Client: The target is an acyltransferase from Pseudomonadota: MNRFNPGYFTEDELRDFGIASVGVNVRVARNCTIIGLANISIGDNVRIDGYSTITASGEGFFKLGSYIHLGGHSTILATGGVVMDDFTCISHGVRIYTTSDDYSGEIITNP

The starting nanobody, numbered sequentially along its chain, is: DVQLVESGGGLVQPGGSLRLSCAASESISGIKILAWYRQGPGEQRELVAVIGSGGRTYYADSVKGRFTISRDNAKNMVYLLMSNLRPEDTAVYYCNRGDGRPWGQGTQVTVSS

Predicted starting complex, target first:
Amino acid sequence: MNRFNPGYFTEDELRDFGIASVGVNVRVARNCTIIGLANISIGDNVRIDGYSTITASGEGFFKLGSYIHLGGHSTILATGGVVMDDFTCISHGVRIYTTSDDYSGEIITNP
Amino acid sequence: DVQLVESGGGLVQPGGSLRLSCAASESISGIKILAWYRQGPGEQRELVAVIGSGGRTYYADSVKGRFTISRDNAKNMVYLLMSNLRPEDTAVYYCNRGDGRPWGQGTQVTVSS
């Protein structure tokens, strides 16, 4: 990989790095910063674009469903727990911050 | 690898309470994220509640304040305590990791009006 086209982690690589669970057809851009991978679960058909920061360390979790596209340059602080429902498409630059409680009113969910 | 078996469903009157149980075939101490789902008649399966290994929880808006998810790693159990039940809570309830693994038989909850 080079700095101009860093590519994506495959689901097998994510499992090797200790993701809590991951389905099939999952692509996570290699230039994302991910802290707390063991507290992240991903369904099927998910793409996470580059330069995103995802933190699910400590008591937090980030549970993504299936058929999800998370746009680049997004920040997810899931220390309070974040659920992203099936069929969620989020454009670039989304910021989700949680602390001790679930901010479900601030989580973008699409049935 | 780990099998999750739901139980505790039944017929209950509106306003009543019921506790669902999910028994794991192996230790759940290593399972980071566990969830309850439900599927009503003619409906899509929907997420109800999530619990992480650190005890953080998430609830769907339709059940927030009425349902409580918990886990007991020593007993390899996950629970869903349902209070103030409504007819629209009628569904088959499933315990799952939510990662595409096979669904169990579920446990039927019926709230008769």

Consultant: All structures and binding effects here are predictions rather than measurements, and they may be mistaken.

Client: What happens with K32->Y and I33->L in CDR1, plus D99->Q in CDR3?

Consultant: This mutant is computed to be unfavorable. In the starting design, our template, K32 rests against target A20 and A38, I33 against target I40 and F61, and D99 against target S21. The mutant has no reliable pose, so its contacts cannot show which substitution is responsible.

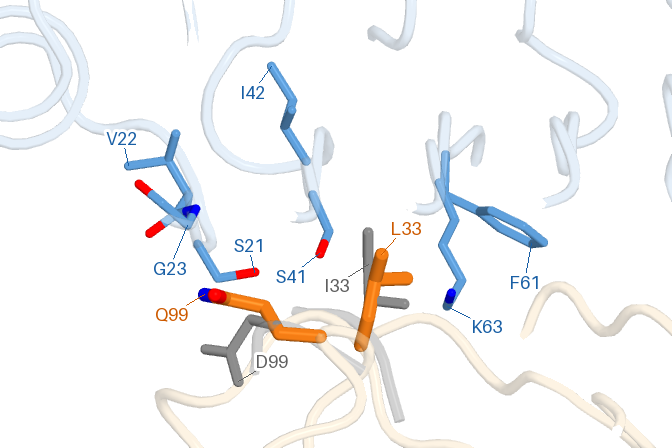
D99->Q and I33->L near target S21, S41 and F61, with old side chains gray, new ones orange and target residues blue. Dashes in these pictures mark polar contacts in a single prediction; the text counts only contacts that most of the models share.

Client: And just K32->Y with D99->Q?

Consultant: That pair is computed to be roughly neutral, so the template stays. Y32 keeps target A38 and exchanges A20 for N39, which the binder's I33 now touches too. Q99 hydrogen-bonds through its backbone to target S21 and lies against G43. The comparison suggests that leucine at 33 hurts the previous mutant in this background.

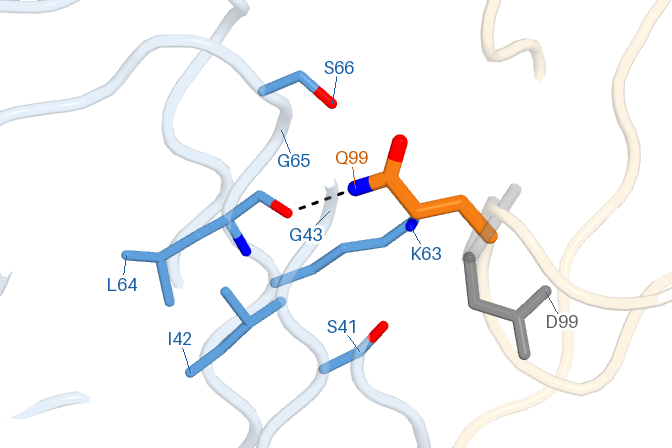
D99->Q beside target S41, G43 and K63.

Client: How about K32->F, with G52->F and Y58->N in CDR2?

Consultant: The combination is computed to be unfavorable, with no dependable placement on the target. In the template, G52 grazes target F61, while Y58 covers F61 and V83. A ring at 52 may crowd that hydrophobic patch, and asparagine would cover less of it, but the effects cannot be separated.

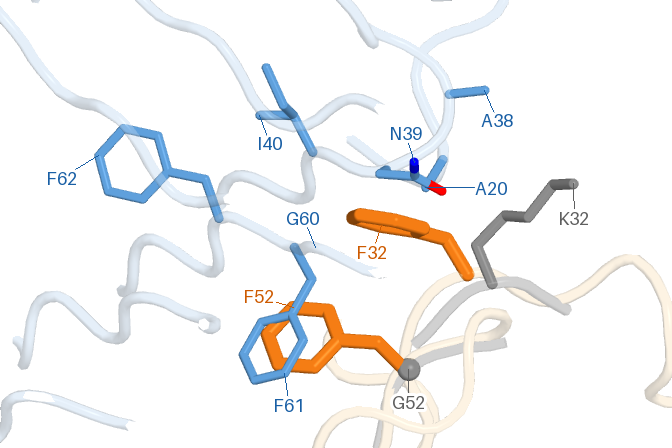
K32->F and G52->F overlaid on the template's pose, near target A20, A38 and F61.

Client: What about L34->I in CDR1 and G100->Q in CDR3?

Consultant: Together they are computed to be favorable, and this becomes the template. Neither leucine nor isoleucine at 34 makes lasting target contact. G100 makes none either, whereas Q100 lies against target S21 and hydrogen-bonds to the backbone of I42, as the binder's D99 leaves S21. An amide reaching the target's main chain is a plausible gain, though I34 may help indirectly.

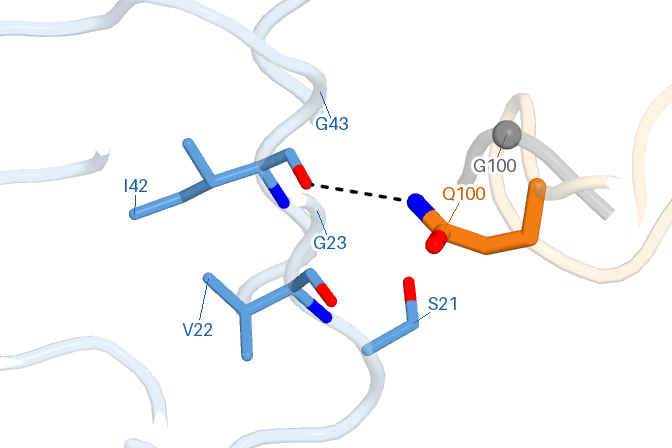
G100->Q next to target S21 and I42.

Client: Suppose we make I31->T in CDR1, and G98->D and Q100->R in CDR3.

Consultant: Those are computed to be unfavorable despite new contacts. Position 31 stays out of steady contact. Where G98 only brushes the target, D98 hydrogen-bonds to its S21, and the binder's L47 gains target K63. R100 touches target G23 and forms a salt bridge with D44, but gives up the glutamine's contacts with S21 and I42. Perhaps an exposed charge pair does not repay the lost backbone bond.

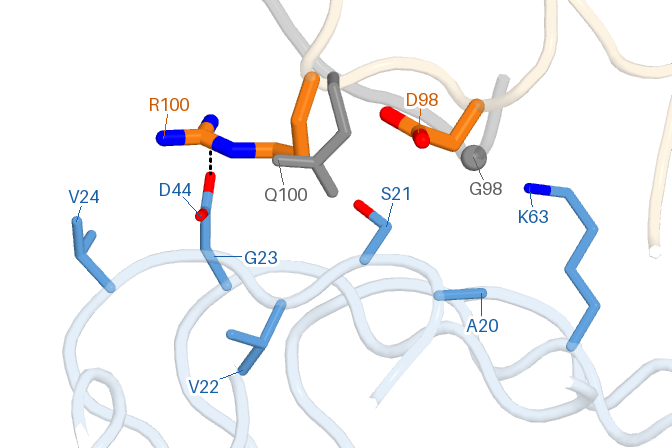
Q100->R and G98->D near target S21, G23 and D44.

Client: What do I33->K and, in CDR2, T57->N do?

Consultant: They are computed to be strongly unfavorable, leaving no credible pose. T57 hardly reaches target F61, but I33 sits against target I40, S41 and F61. A charge in that largely nonpolar site is the likelier problem, though it is not tested alone.

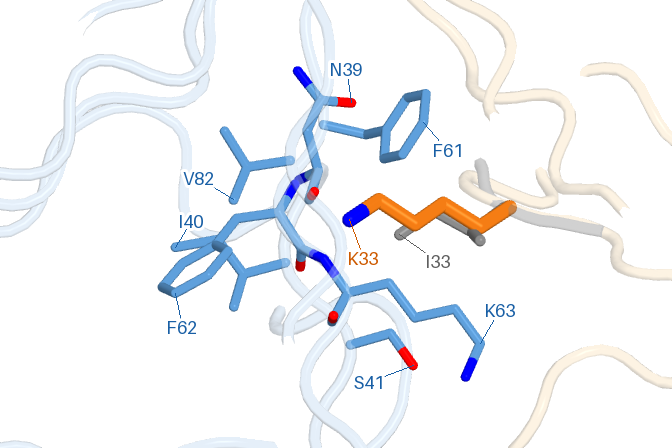
I33->K overlaid on the template's pose, among target I40, S41 and F61.

Client: And R56->G in CDR2 with Q100->Y?

Consultant: This pair is also computed to be strongly unfavorable, and its position on the target is uncertain. The template's R56 stretches along target E59, F61 and G80 and hydrogen-bonds to the backbone of T79. Glycine has no side chain for that, and tyrosine may be unable to reproduce Q100's bond to target I42. Either loss could matter.

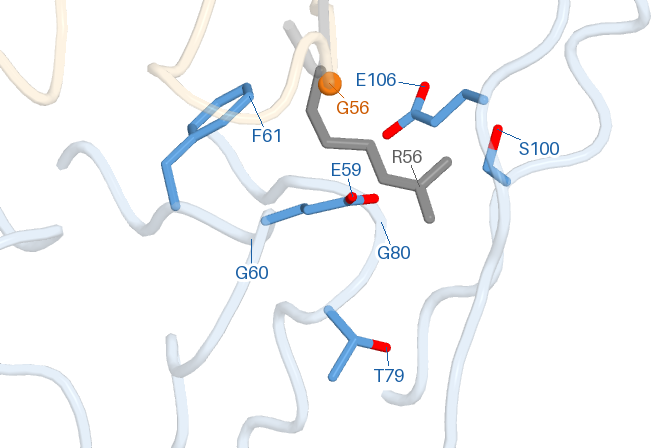
R56->G near target E59, F61, T79 and G80.

Client: How does G54->A in CDR2 fare with D99->T?

Consultant: It is computed to be unfavorable. A54 presses on target E59, which glycine only skims. T99 removes a negative charge near target D86 and bonds through its backbone to target S21. However, the binder's R56 loses its packing on E59, and Q100 loses both S21 and I42. The new contacts seem to come at the neighbors' expense.

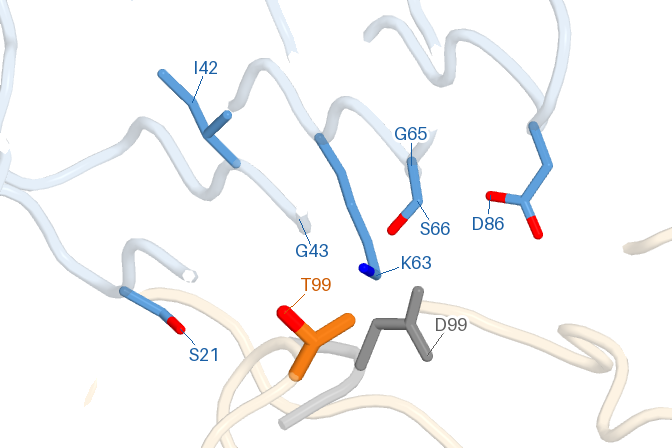
D99->T near target S21, I42 and D86.

Client: What about K32->V with G52->W?

Consultant: That mutant is computed to be markedly unfavorable, and no trustworthy pose emerges. Valine is much shorter than the lysine lying across target A20 and A38, and tryptophan adds great bulk beside target F61. Both large rings tried at 52 accompany a poorer prediction, although position 32 changes each time too.

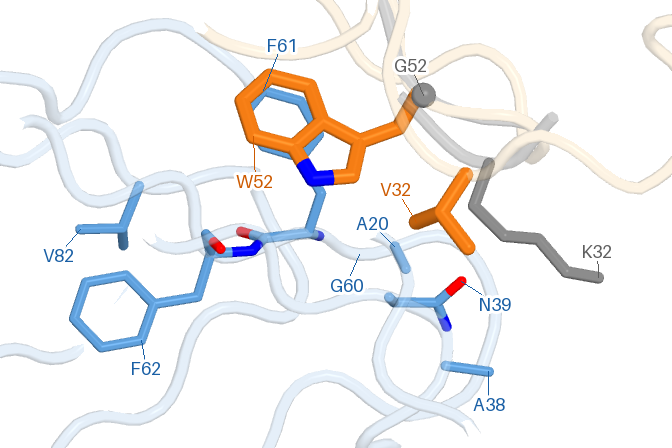
K32->V and G52->W overlaid on the template's pose, near target A20, A38 and F61.

Client: And D99->Q by itself?

Consultant: Alone, it is computed to be favorable, and it joins I34 and Q100 in the template. D99 sits close to the like-charged target D86. Neutral Q99 instead hydrogen-bonds to target K63, S66 and D86 and lies against G65, while the binder's R56 picks up target Y103. Glutamine both donates and accepts hydrogen bonds, so it probably turns a repulsion into an attraction.

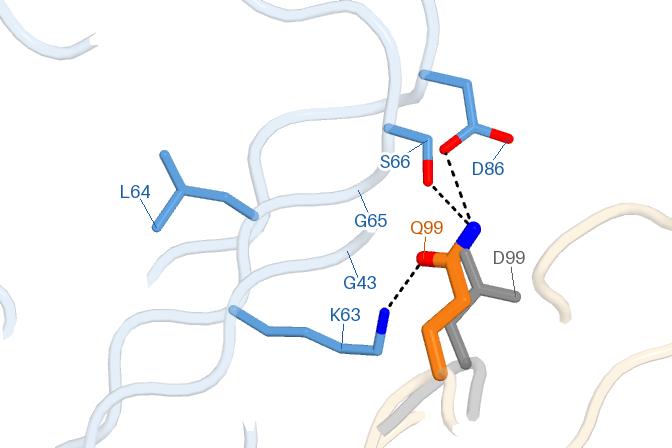
D99->Q among target K63, G65, S66 and D86.

Client: What follows from A35->S in CDR1, with V50->Y and Y58->I in CDR2?

Consultant: The set is computed to be strongly unfavorable, without a settled binding arrangement. In the template, A35 grazes target K63, V50 fits against target F61 and K63, and Y58 covers target V83. Enlarging 50 while shrinking 58 may spoil the fit over this patch, but no single cause is established.

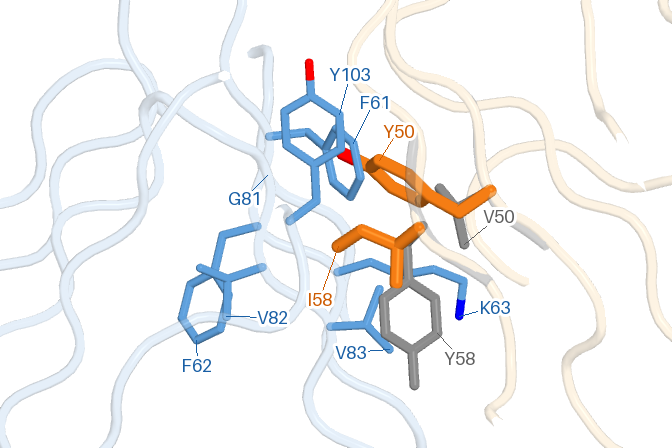
V50->Y and Y58->I overlaid on the template's pose, near target F61, K63 and V83.

Client: And I33->H with Q100->V?

Consultant: These are computed to be highly unfavorable, and the modelled pose cannot be trusted. Histidine puts a polar ring where I33 meets target I40, S41 and F61. Valine lacks the amide with which Q100, lying along target S21 and V22, bonds to the I42 backbone. Both are plausible costs.

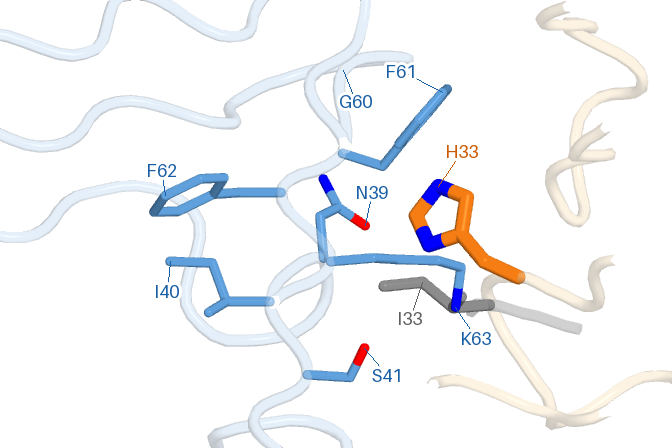
I33->H near target I40, S41 and F61.

Client: What does K32->I do alone?

Consultant: This single substitution is computed to be strongly unfavorable. K32 touches just target A38 in this template, yet with isoleucine there is no reliable pose. So small a contact does not explain the drop. Branching close to the backbone, which valine shares, may disturb the shape of CDR1.

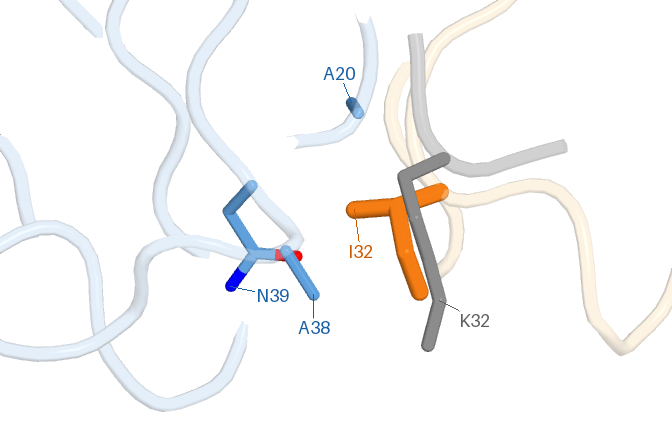
K32->I beside target A20, A38 and N39.

Client: How about S29->G, K32->Y and I33->L, all in CDR1?

Consultant: The trio is computed to be strongly favorable and becomes the template. Position 29 has no steady target contact before or after. Y32 spans target A20 as well as A38. L33 keeps target I40 and S41, trades F61 for A20 and N39, and forms a backbone-to-backbone hydrogen bond with A38. The binder's S53 now bonds to target N39, and L47 replaces V50 against target K63. Binder R97 loses its backbone bond to target S21, and Q99 its bond to target D86.

Y32, L33 and Q99 are also the substitutions of the first mutant, so their effect depends on context. The added G29, I34 and Q100 may let the loops settle differently, but none can be credited alone.

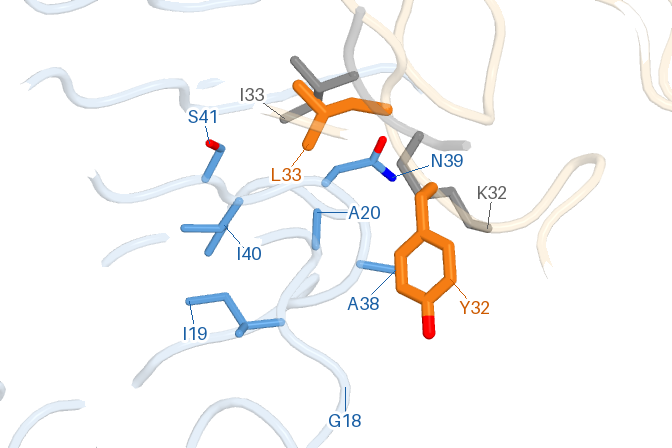
I33->L and K32->Y against target A20, A38, N39 and I40.

Client: What if we then make L33->V?

Consultant: That is computed to be sharply unfavorable, with no convincing pose. Valine is still hydrophobic, but it is shorter than leucine and isoleucine. It probably cannot fill the space bounded by target A20, N39, I40 and S41, which might also unsettle the backbone bond to A38.

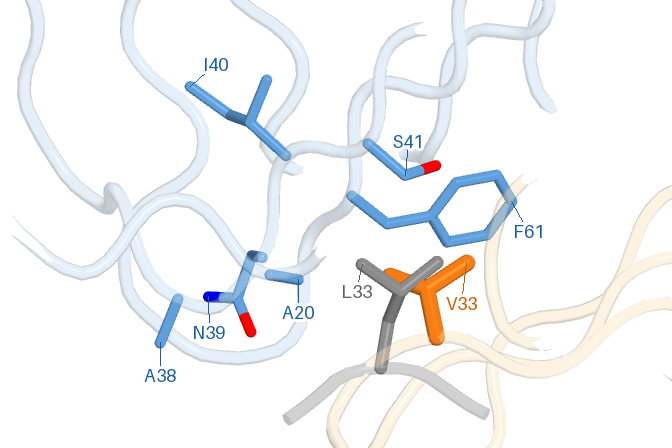
L33->V near target A20, A38, I40 and S41.

Client: And Y32->F with G54->P?

Consultant: The pair is computed to be strongly unfavorable, and its placement is unresolved. Phenylalanine keeps the ring that lies on target A20 and A38 but drops the hydroxyl. Proline restricts the CDR2 backbone where G54 skims target G58 and E59. I suspect the proline, though phenylalanine cannot be cleared.

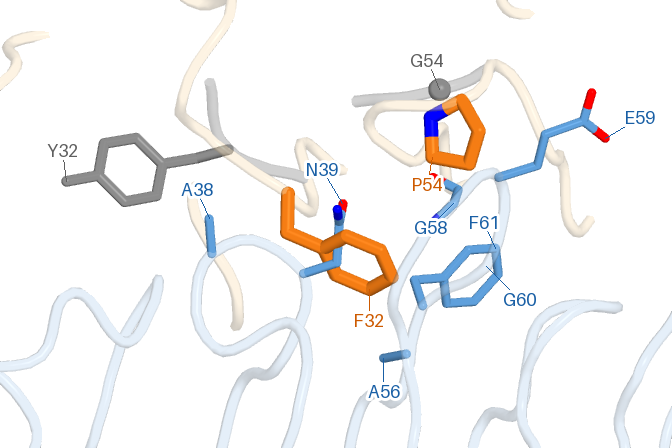
Y32->F and G54->P overlaid on the template's pose, near target A38, G58 and E59.

Client: Which design comes out best overall?

Consultant: The one carrying S29->G, K32->Y, I33->L, L34->I, D99->Q and G100->Q. It is computed to be far more favorable than the start, with moderate confidence in its interface: DVQLVESGGGLVQPGGSLRLSCAASESIGGIYLIAWYRQGPGEQRELVAVIGSGGRTYYADSVKGRFTISRDNAKNMVYLLMSNLRPEDTAVYYCNRGQQRPWGQGTQVTVSS

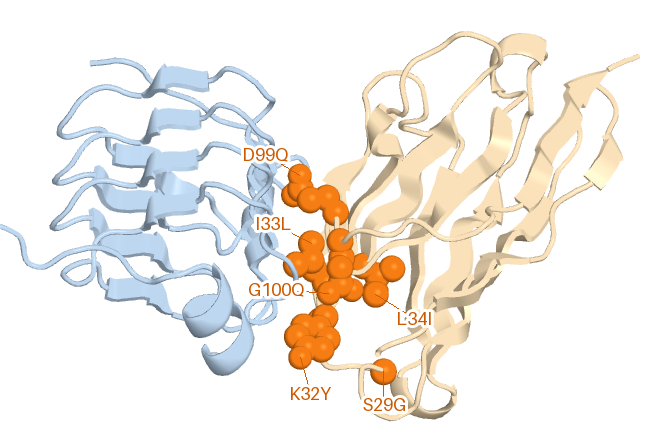
The final complex, with the target pale blue, the binder pale orange and side chains that differ from the start as orange spheres.

Client: So what does this target want from a binder?

Consultant: The predictions favor tyrosine at binder position 32 and leucine at 33, in the final loop context, packed around target A20 and A38 to S41, with S53 bonding to target N39. They favor keeping hydrophobic cover from binder L47, V50 and Y58 over target F61 and V83, with Y37 bonding to target K63. The long, positive R56 lies across F61 and forms a salt bridge with target E59.

In CDR3 they favor polar side chains that can reach the target's backbone: R97 bonds to target I19 and A20, and neutral Q99 to target L64 as well as S41. Binder R101 pairs with target D44. Q100 is retained, although it is not among the final interface's main contacts.

The clearest things to avoid are isoleucine at 32, valine at 33 and aspartate at 99. With less certainty, because they are tested only in combinations, the predictions also disfavor polar or charged residues at 33, large rings at 50 or 52, proline at 54, and removing R56 or Y58.